Mutational analysis of a nanobody against a CHRD domain-containing protein

The target was a CHRD domain-containing protein from a Vulcanimicrobiota bacterium.

Target sequence, possibly a single domain of the protein: MKLNAQNGSGENGSATLTDGNGGVTVVISLTGAPASAQPAHIHDGTCADLKGVAYALKDVVNGSSTTSVPGTTVAALMAKPYAINVHESAANLGKYVACGELTASSSM

Starting nanobody, numbered sequentially rather than by an antibody scheme: ELQLVESGGGLVQAGGSLTVSCAASGDLSNILLMGWSRQAPGKERELVAEIFDRGGTNYADTVKGRFTISRDNAKNTLYLQMNSLKPEDTAMYYCAALEKGGPGGGEQHWGQGTQVTVSG

Predicted structure:
């Protein structure tokens, strides 16, 4: 799935979600990201209407993050509106830098 | 207006325990997450612990297993229980809350901080 830059961050890329190990492995890959740690979460809602945190993800460092999210499946994450959001820093969570919606793409 | 006030910091010996508190007031209905961050002299502010509306938590690797974040919704108070403290935990500890904003962003609120000093 695609992660789109927010607020002119220049951080674009993708997230890959894979069932396994009793949960879902979430791999974030961003270009244009800084070396410093950027907090990431799976939120309820959409990128336009971001709501509370459903699952924590590992901070994005040098554009990369790998998280094992227990107790869920890709199918469950696709069954309702969720978004992966990356925040600028722990000091400025209010500035979003990349976001993508987990809701299945229109496969029409 | 959302306001955050920390308390409970102090001087503690290495291996000791301390609880810091954050009293929240104002409109809490749009808070997406709350947490604790810390800043040691000459270092950048780092995330220590987060707590989510669903009750989930997240901890920095450096404190995992030693610190516990919790929340008392009746008192609108956030706690950080710190056990097995090390001199490396010495920092100003800040309570933070992320308030939902418009598309693409929110507002992060900070308290004034409470100093925790761990002596060896």

All structures and effects described here were computed predictions, and none was confirmed by experiment.

1. Predicted binding moved downward after G106M, relative to the starting design, which remained the baseline. G106 in CDR3 had formed a backbone-to-backbone hydrogen bond with target G94. Methionine packed against target L50 and Y96, but that bond disappeared, as did the one from binder G104 to target N7. The added packing apparently could not compensate for disturbing the loop's backbone contacts.

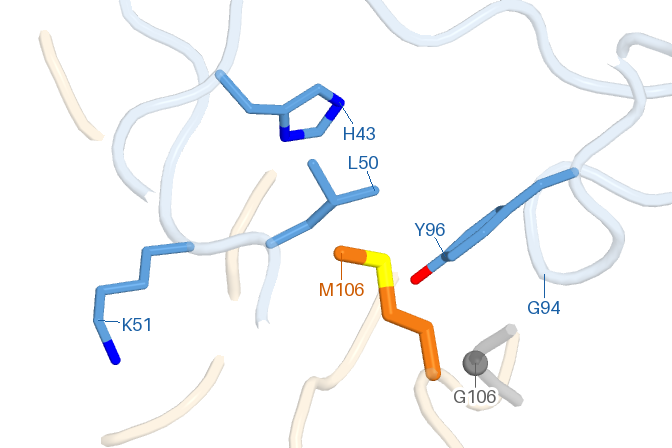
G106M near target L50, G94 and Y96, with the old side chain in gray, the new one in orange and target residues in blue. Here and below, any dashes link polar atoms that lie close in one sampled model; the text goes by what most predictions agree on, which may be fewer bonds.

2. The E107T + Q108V variant was predicted to bind about as well as the baseline and was not retained. Valine still lay against target L93 but could not reproduce the glutamine's hydrogen bonds to the backbone of target A90, N92 and L93. Binder position 107 lost a marginal contact with target G94, and binder L98 ceased to touch target L93. The contacts did not explain why these losses were tolerated.

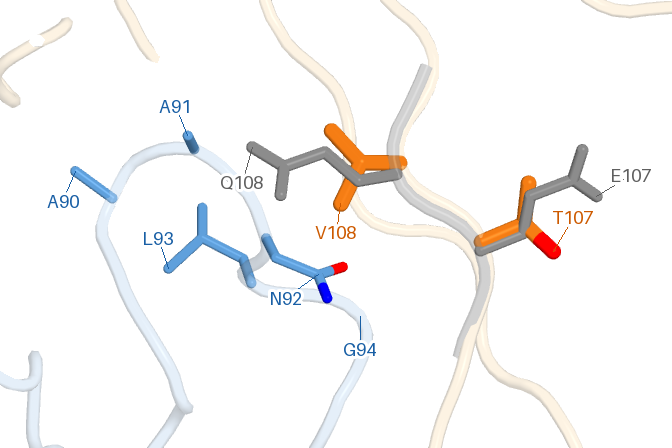
E107T + Q108V beside the target loop from A90 to G94.

3. Given G105M + Q108W, expected binding was essentially unaltered, and the baseline stood. Binder G105 had only grazed target G94 and Y96, whereas methionine reached target N7 and K95. Tryptophan kept the hydrogen bond to the target A90 backbone but met N92 and L93 through packing alone. Greater contact surface may have offset the lost hydrogen bonds.

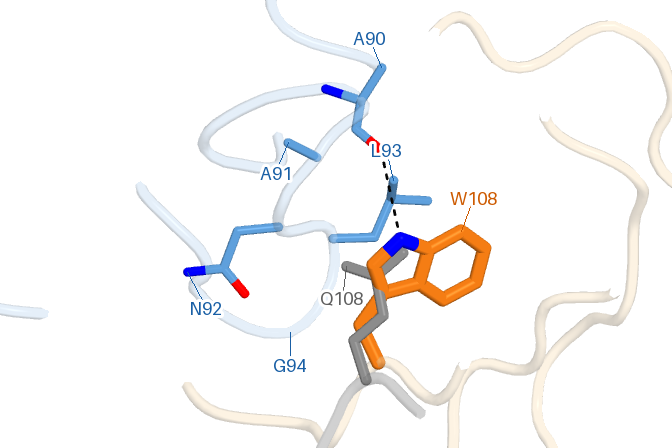
Q108W with target A90, N92 and L93.

4. In the model, binding after P103V moved neither up nor down, so proline was kept. Both residues made only glancing contact with target A48, which suggested that this CDR3 position contributed little directly and that the rigid proline ring was dispensable.

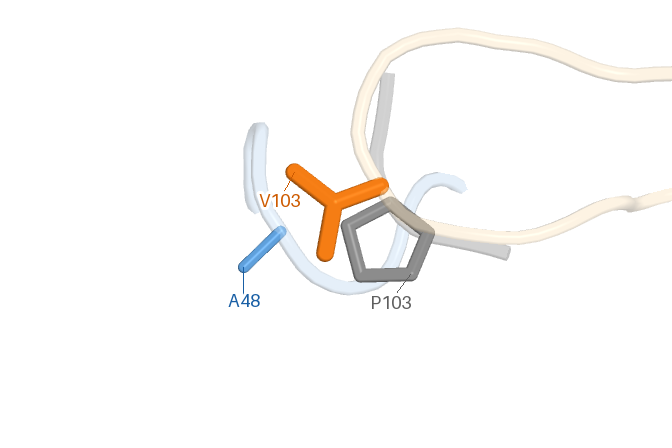
P103V beside target A48.

5. The L32K + R54S variant was predicted to bind far more weakly and was discarded. In the baseline, L32 in CDR1 rested on target K51 and G52, while R54 in CDR2 formed a salt bridge with target D44 and touched target A54. The variant could not be placed reliably on the target, leaving its contacts unknown. A positive charge introduced beside target K51 and the removal of the salt bridge were both plausible causes.

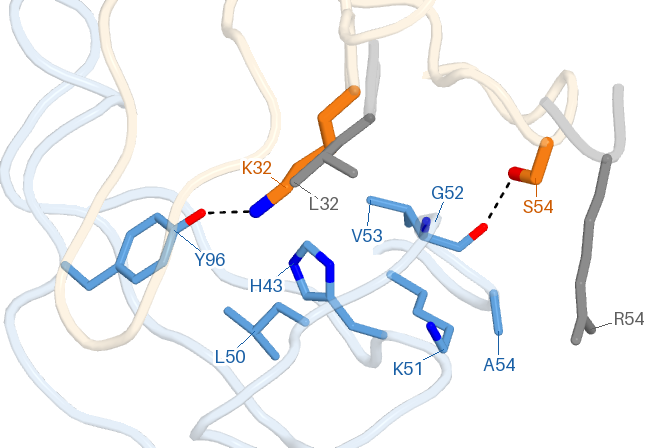
L32K + R54S with the target stretch from L50 to A54.

6. With L32V + P103L, expected binding was diminished, and neither mutation was kept. Valine preserved the packing against target K51 and G52 and added a backbone hydrogen bond with target V53, while leucine turned the proline's faint contact with target A48 into fuller packing. These apparently favorable changes did not account for the decline.

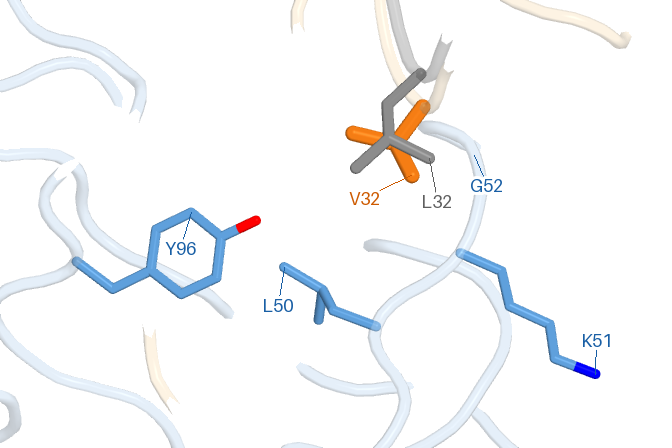
L32V with target L50, K51, G52 and Y96.

7. Computed binding moved upward after A96L + Q108H, and this variant became the baseline. Binder A96 had made no persistent contact, but the longer leucine reached target L93. Histidine retained the glutamine's hydrogen bond to the L93 backbone, gave up those to target A90 and N92, and packed along target A91 to L93. Binder W110 lost contact with target A91. Better burial of the hydrophobic L93 was a reasonable explanation, although neither mutation was tested alone.

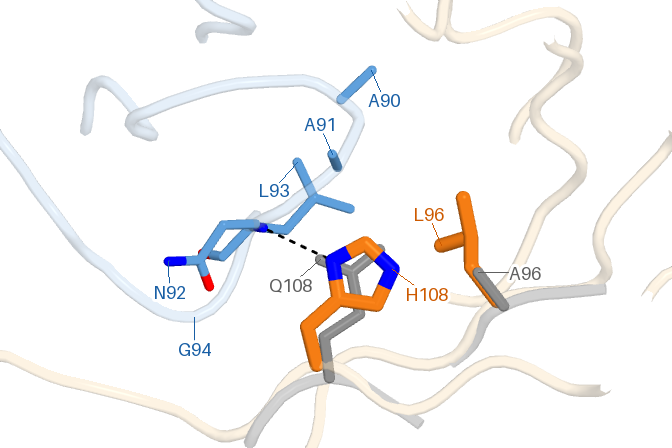
A96L + Q108H with target A91, N92 and L93.

8. The G106S variant was modelled as binding more weakly and was set aside. Serine preserved the glycine's backbone bond to target G94 and both hydrogen bonded to and packed against target Y96, but binder K100 now lay near the similarly charged target K51. Since methionine had also been unfavorable, the loop may have depended on glycine's small size or conformational freedom here.

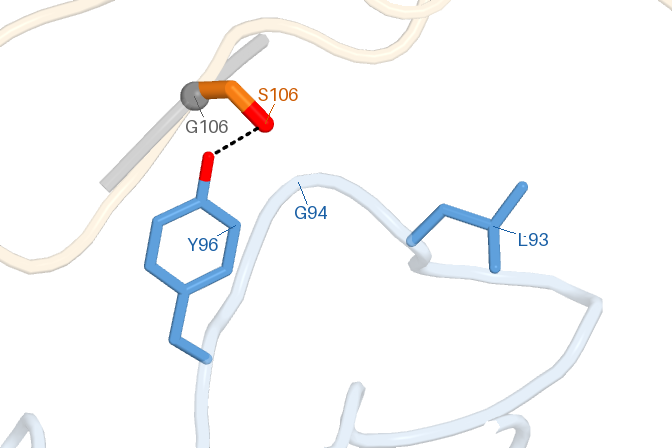
G106S with target L93, G94 and Y96.

9. Given L32T + F52I, expected binding was greatly diminished, and the baseline was unchanged. Threonine contacted target G52 and V53 instead of K51 and G52, and isoleucine contacted target V53 and Y55 instead of V53 and A56. The salt bridge from binder K100 to target D49 was lost, although new packing appeared elsewhere, including binder L33 against target H41. A smaller, more polar residue may have fitted binder position 32 poorly, but the branched isoleucine could also have contributed.

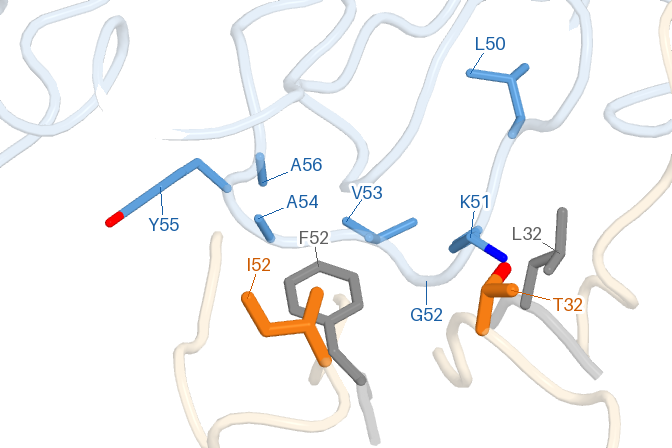
L32T + F52I along the target stretch from L50 to A56.

10. Predicted binding fell steeply after L32Y + R54D, and the pair was rejected. No dependable bound arrangement emerged. Aspartate put a negative charge where arginine had paired with target D44, and tyrosine demanded more room than the leucine beside target K51 and G52. Repulsion, crowding or both could have been responsible.

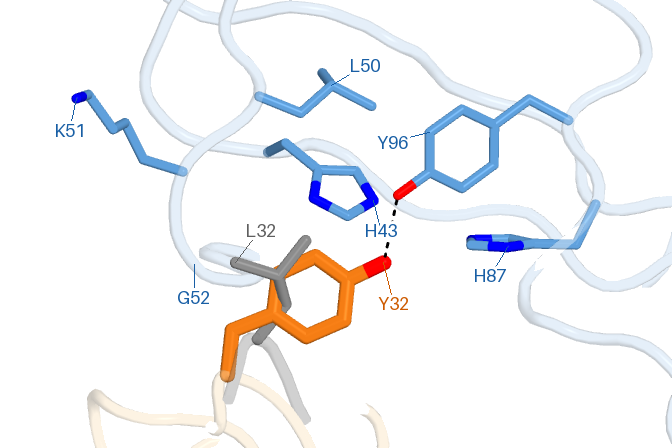
L32Y with target H43, L50, K51, G52 and Y96.

11. The G104N variant was predicted to bind much like the baseline and was not adopted. Asparagine maintained the glycine's hydrogen bond to target N7 and added no contact. Because that bond came from the binder backbone, it presumably did not require a particular side chain.

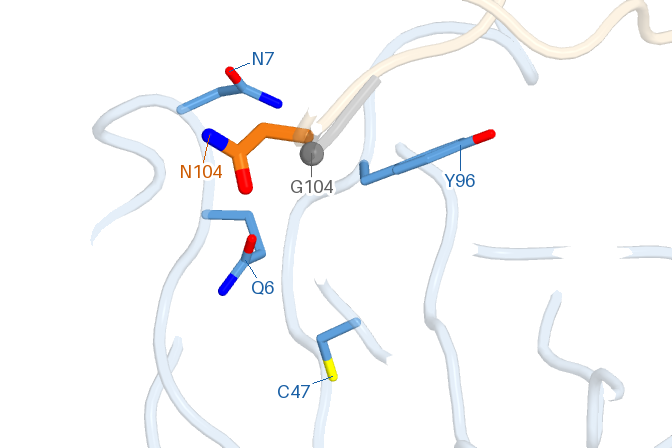
G104N with target Q6, N7, C47 and Y96.

12. With G104Y + G105R, expected binding was improved, and both mutations entered the baseline. Tyrosine kept the backbone bond to target N7 and added packing against target C47 and A48. Arginine, like the glycine before it, merely brushed target G94 and Y96. Binder L32 also gained contact with target L50, and the backbone of binder G106 bonded to target Y96. The broad aromatic surface offered the most direct explanation, though an effect of arginine on loop shape could not be excluded.

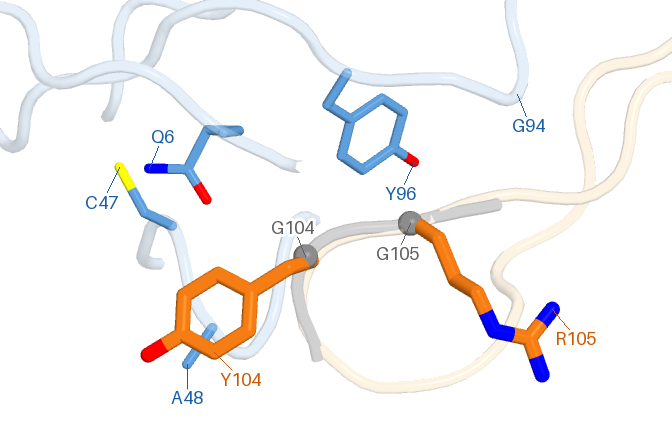
G104Y + G105R with target C47, A48, G94 and Y96.

13. In the model, binding dropped sharply after Y104F + H108K, so the baseline was retained. Phenylalanine held the backbone bond to target N7 but lost the packing against C47 and A48. Lysine hydrogen bonded to target N92 and the A91 backbone, abandoning the histidine's contacts with L93. The nanobody shifted on the target, and further losses included the salt bridge from binder D61 to target K58. This rearrangement probably underlay the decline but could not be assigned to either mutation.

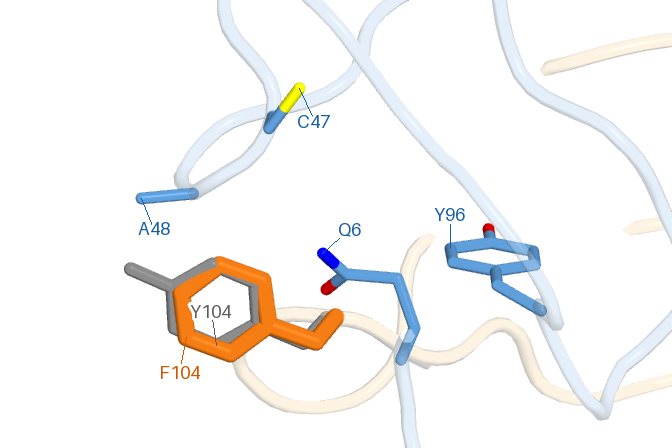
Y104F with target Q6, C47, A48 and Y96.

14. The D53V variant was computed to bind about as strongly as the baseline and was not carried forward. Neither residue at this CDR2 position contacted the target consistently in this comparison. Binder H108 gained a hydrogen bond to the target A91 backbone, without evident benefit.

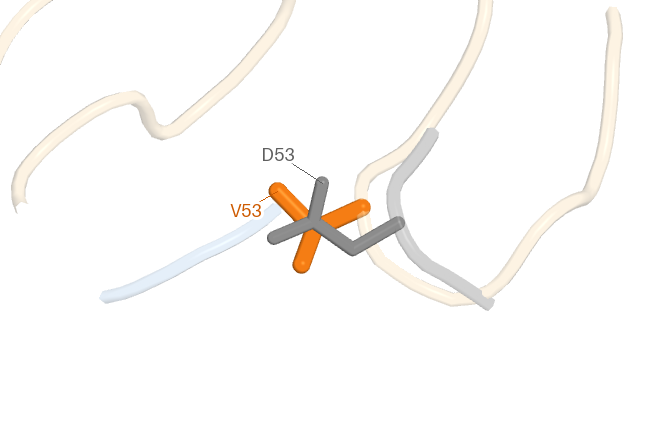
D53V in the binder, with no target residue near enough to be drawn.

15. Given K100T + H108N, expected binding was essentially unaltered, and the baseline stayed in place. Threonine lost the lysine's packing and salt bridge with target D49. Asparagine exchanged the histidine's packing against target A91 and L93 for contact with N92, and hydrogen bonded to that residue and the backbone of target L93 and G94. Binder W110 regained target A91. Either the salt bridge mattered little or the new contacts compensated for it.

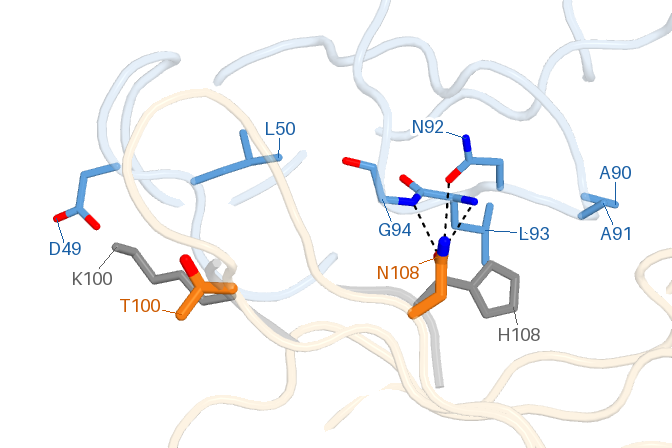
K100T + H108N with target D49, N92, L93 and G94.

16. Predicted binding moved far downward after L32Y + Y104W, and both were discarded. Tryptophan preserved the contacts of binder Y104 and extended to target Q6. By contrast, binder Y32 only skimmed target H43 and Y96, losing the leucine's packing along target L50 to G52 and its backbone bond with target V53. Binder L33 also parted from V53. The contacts thus implicated position 32, where an aromatic ring may have been too bulky, although the mutations were not separated.

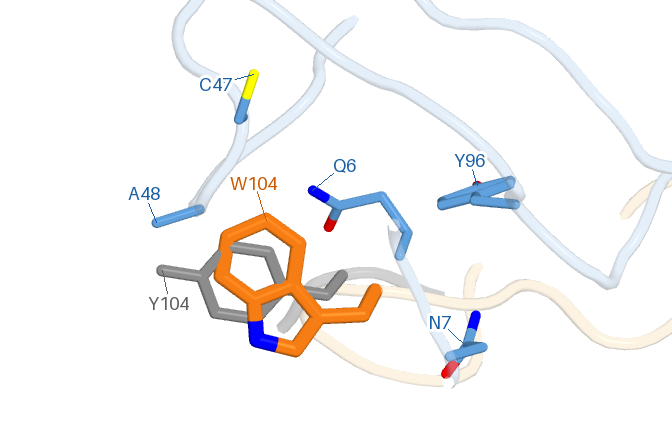
Y104W with target Q6, N7, C47 and A48.

17. The E107G + H108Q variant was predicted to bind more weakly and was not kept. Glutamine retained the packing and hydrogen bond with target L93 but lacked the histidine's contact with A91, and glycine lost a slight contact with target G94. Binder L32, R45 and G106 lost interactions with target L50, A91 and Y96, respectively, while binder W110 regained A91. The result was consistent with a contribution from histidine, though glycine might also have loosened CDR3.

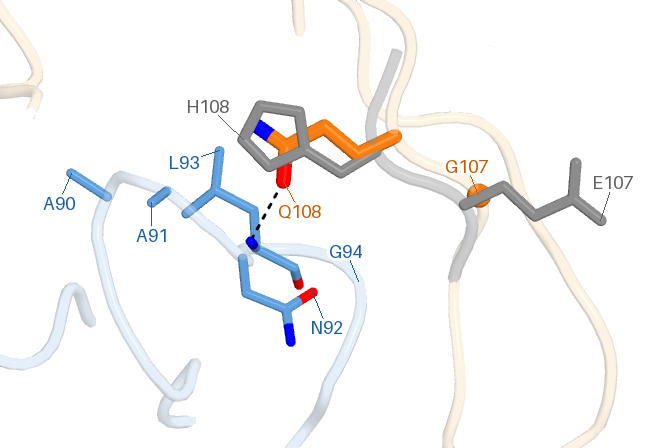
E107G + H108Q beside the target loop from A90 to G94.

18. With F52L, expected binding was improved, and the mutation joined the baseline. Phenylalanine had rested on target V53 and A56, whereas leucine lay against V53 and Y55. Binder R45 gained contact with target A90, and binder D53 with target G52, despite also approaching the negatively charged target D44. The smaller hydrophobic residue may have allowed closer seating. Isoleucine had reached the same partners in variant 9, so that large decline probably reflected L32T or the different branching of the side chain.

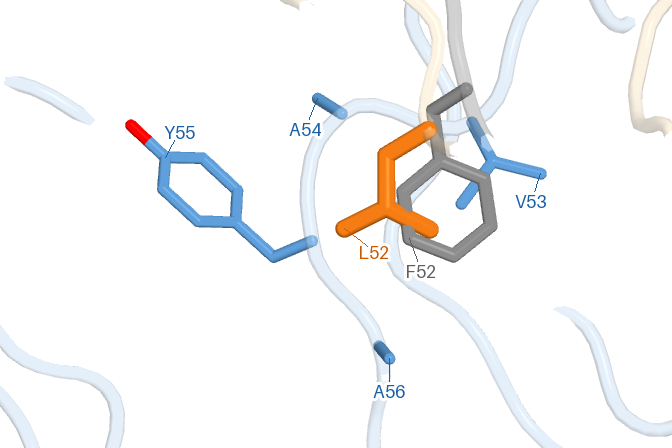
F52L with target V53, A54, Y55 and A56.

19. Computed binding moved downward after L98I, and leucine was retained. Both isomers packed against target L93, so the contacts did not explain the difference. Branching nearer the backbone may have made isoleucine a poorer fit at this CDR3 position.

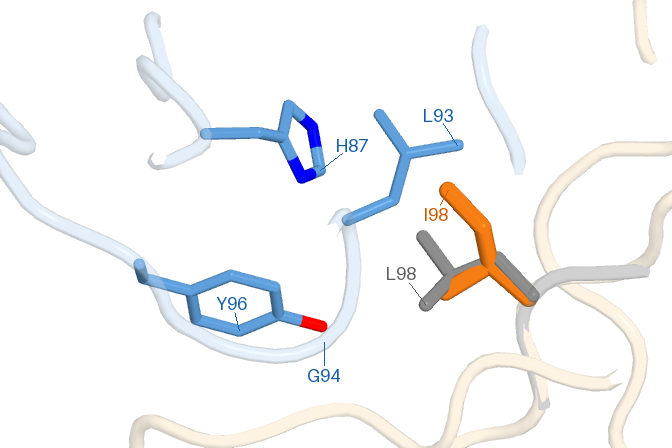
L98I with target H87, L93, G94 and Y96.

The best design overall was variant 18, which carried F52L + A96L + G104Y + G105R + Q108H. Its interface was modelled with confidence, and its predicted binding was far better than that of the starting nanobody.

Final sequence: ELQLVESGGGLVQAGGSLTVSCAASGDLSNILLMGWSRQAPGKERELVAEILDRGGTNYADTVKGRFTISRDNAKNTLYLQMNSLKPEDTAMYYCLALEKGGPYRGEHHWGQGTQVTVSG

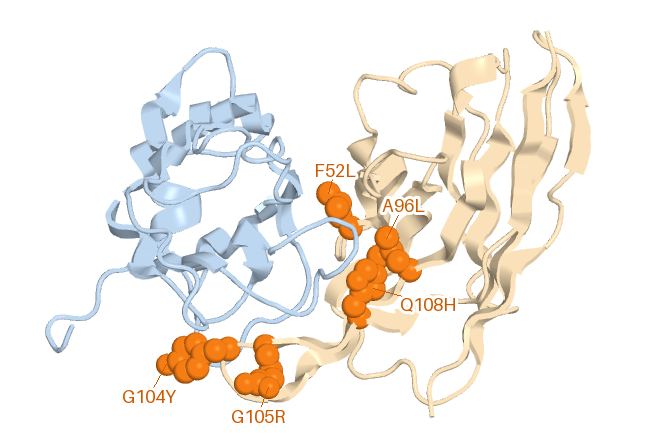
The final complex, with the target in pale blue, the binder in pale orange and side chains that differ from the start as orange spheres.

Taken together, the predictions favored hydrophobic side chains of suitable shape at two target patches. Target L93 was surrounded by binder L47, L96, L98 and H108. Leucine was preferred to isoleucine at position 98, and position 108 suited histidine, which combined packing with hydrogen bonds to the target backbone, although asparagine was tolerated alongside K100T. The target stretch from L50 to Y55 was covered by binder L32, L33 and L52, and leucine at position 52 was the only gain traced to a single mutation.

Around these patches, the favored design used the backbone of binder G106 to engage target G94 and Y96, and placed Y104, introduced together with R105, against target C47 and A48. It also kept a hydrogen bond from binder E50 to target H41, and salt bridges from binder R54, D61 and K100 to target D44, K58 and D49, respectively. E50 and D61 were never mutated, and K100 appeared replaceable in the presence of H108N.

The predictions argued against adding a side chain at binder position 106, even one that gained contacts, and against Y104F + H108K or E107G + H108Q. They also favored leaving binder L32 and R54 intact: although these were only changed in double mutants, every variant lacking L32 was predicted to bind more weakly, and those that also lacked R54 could not be placed reliably on the target.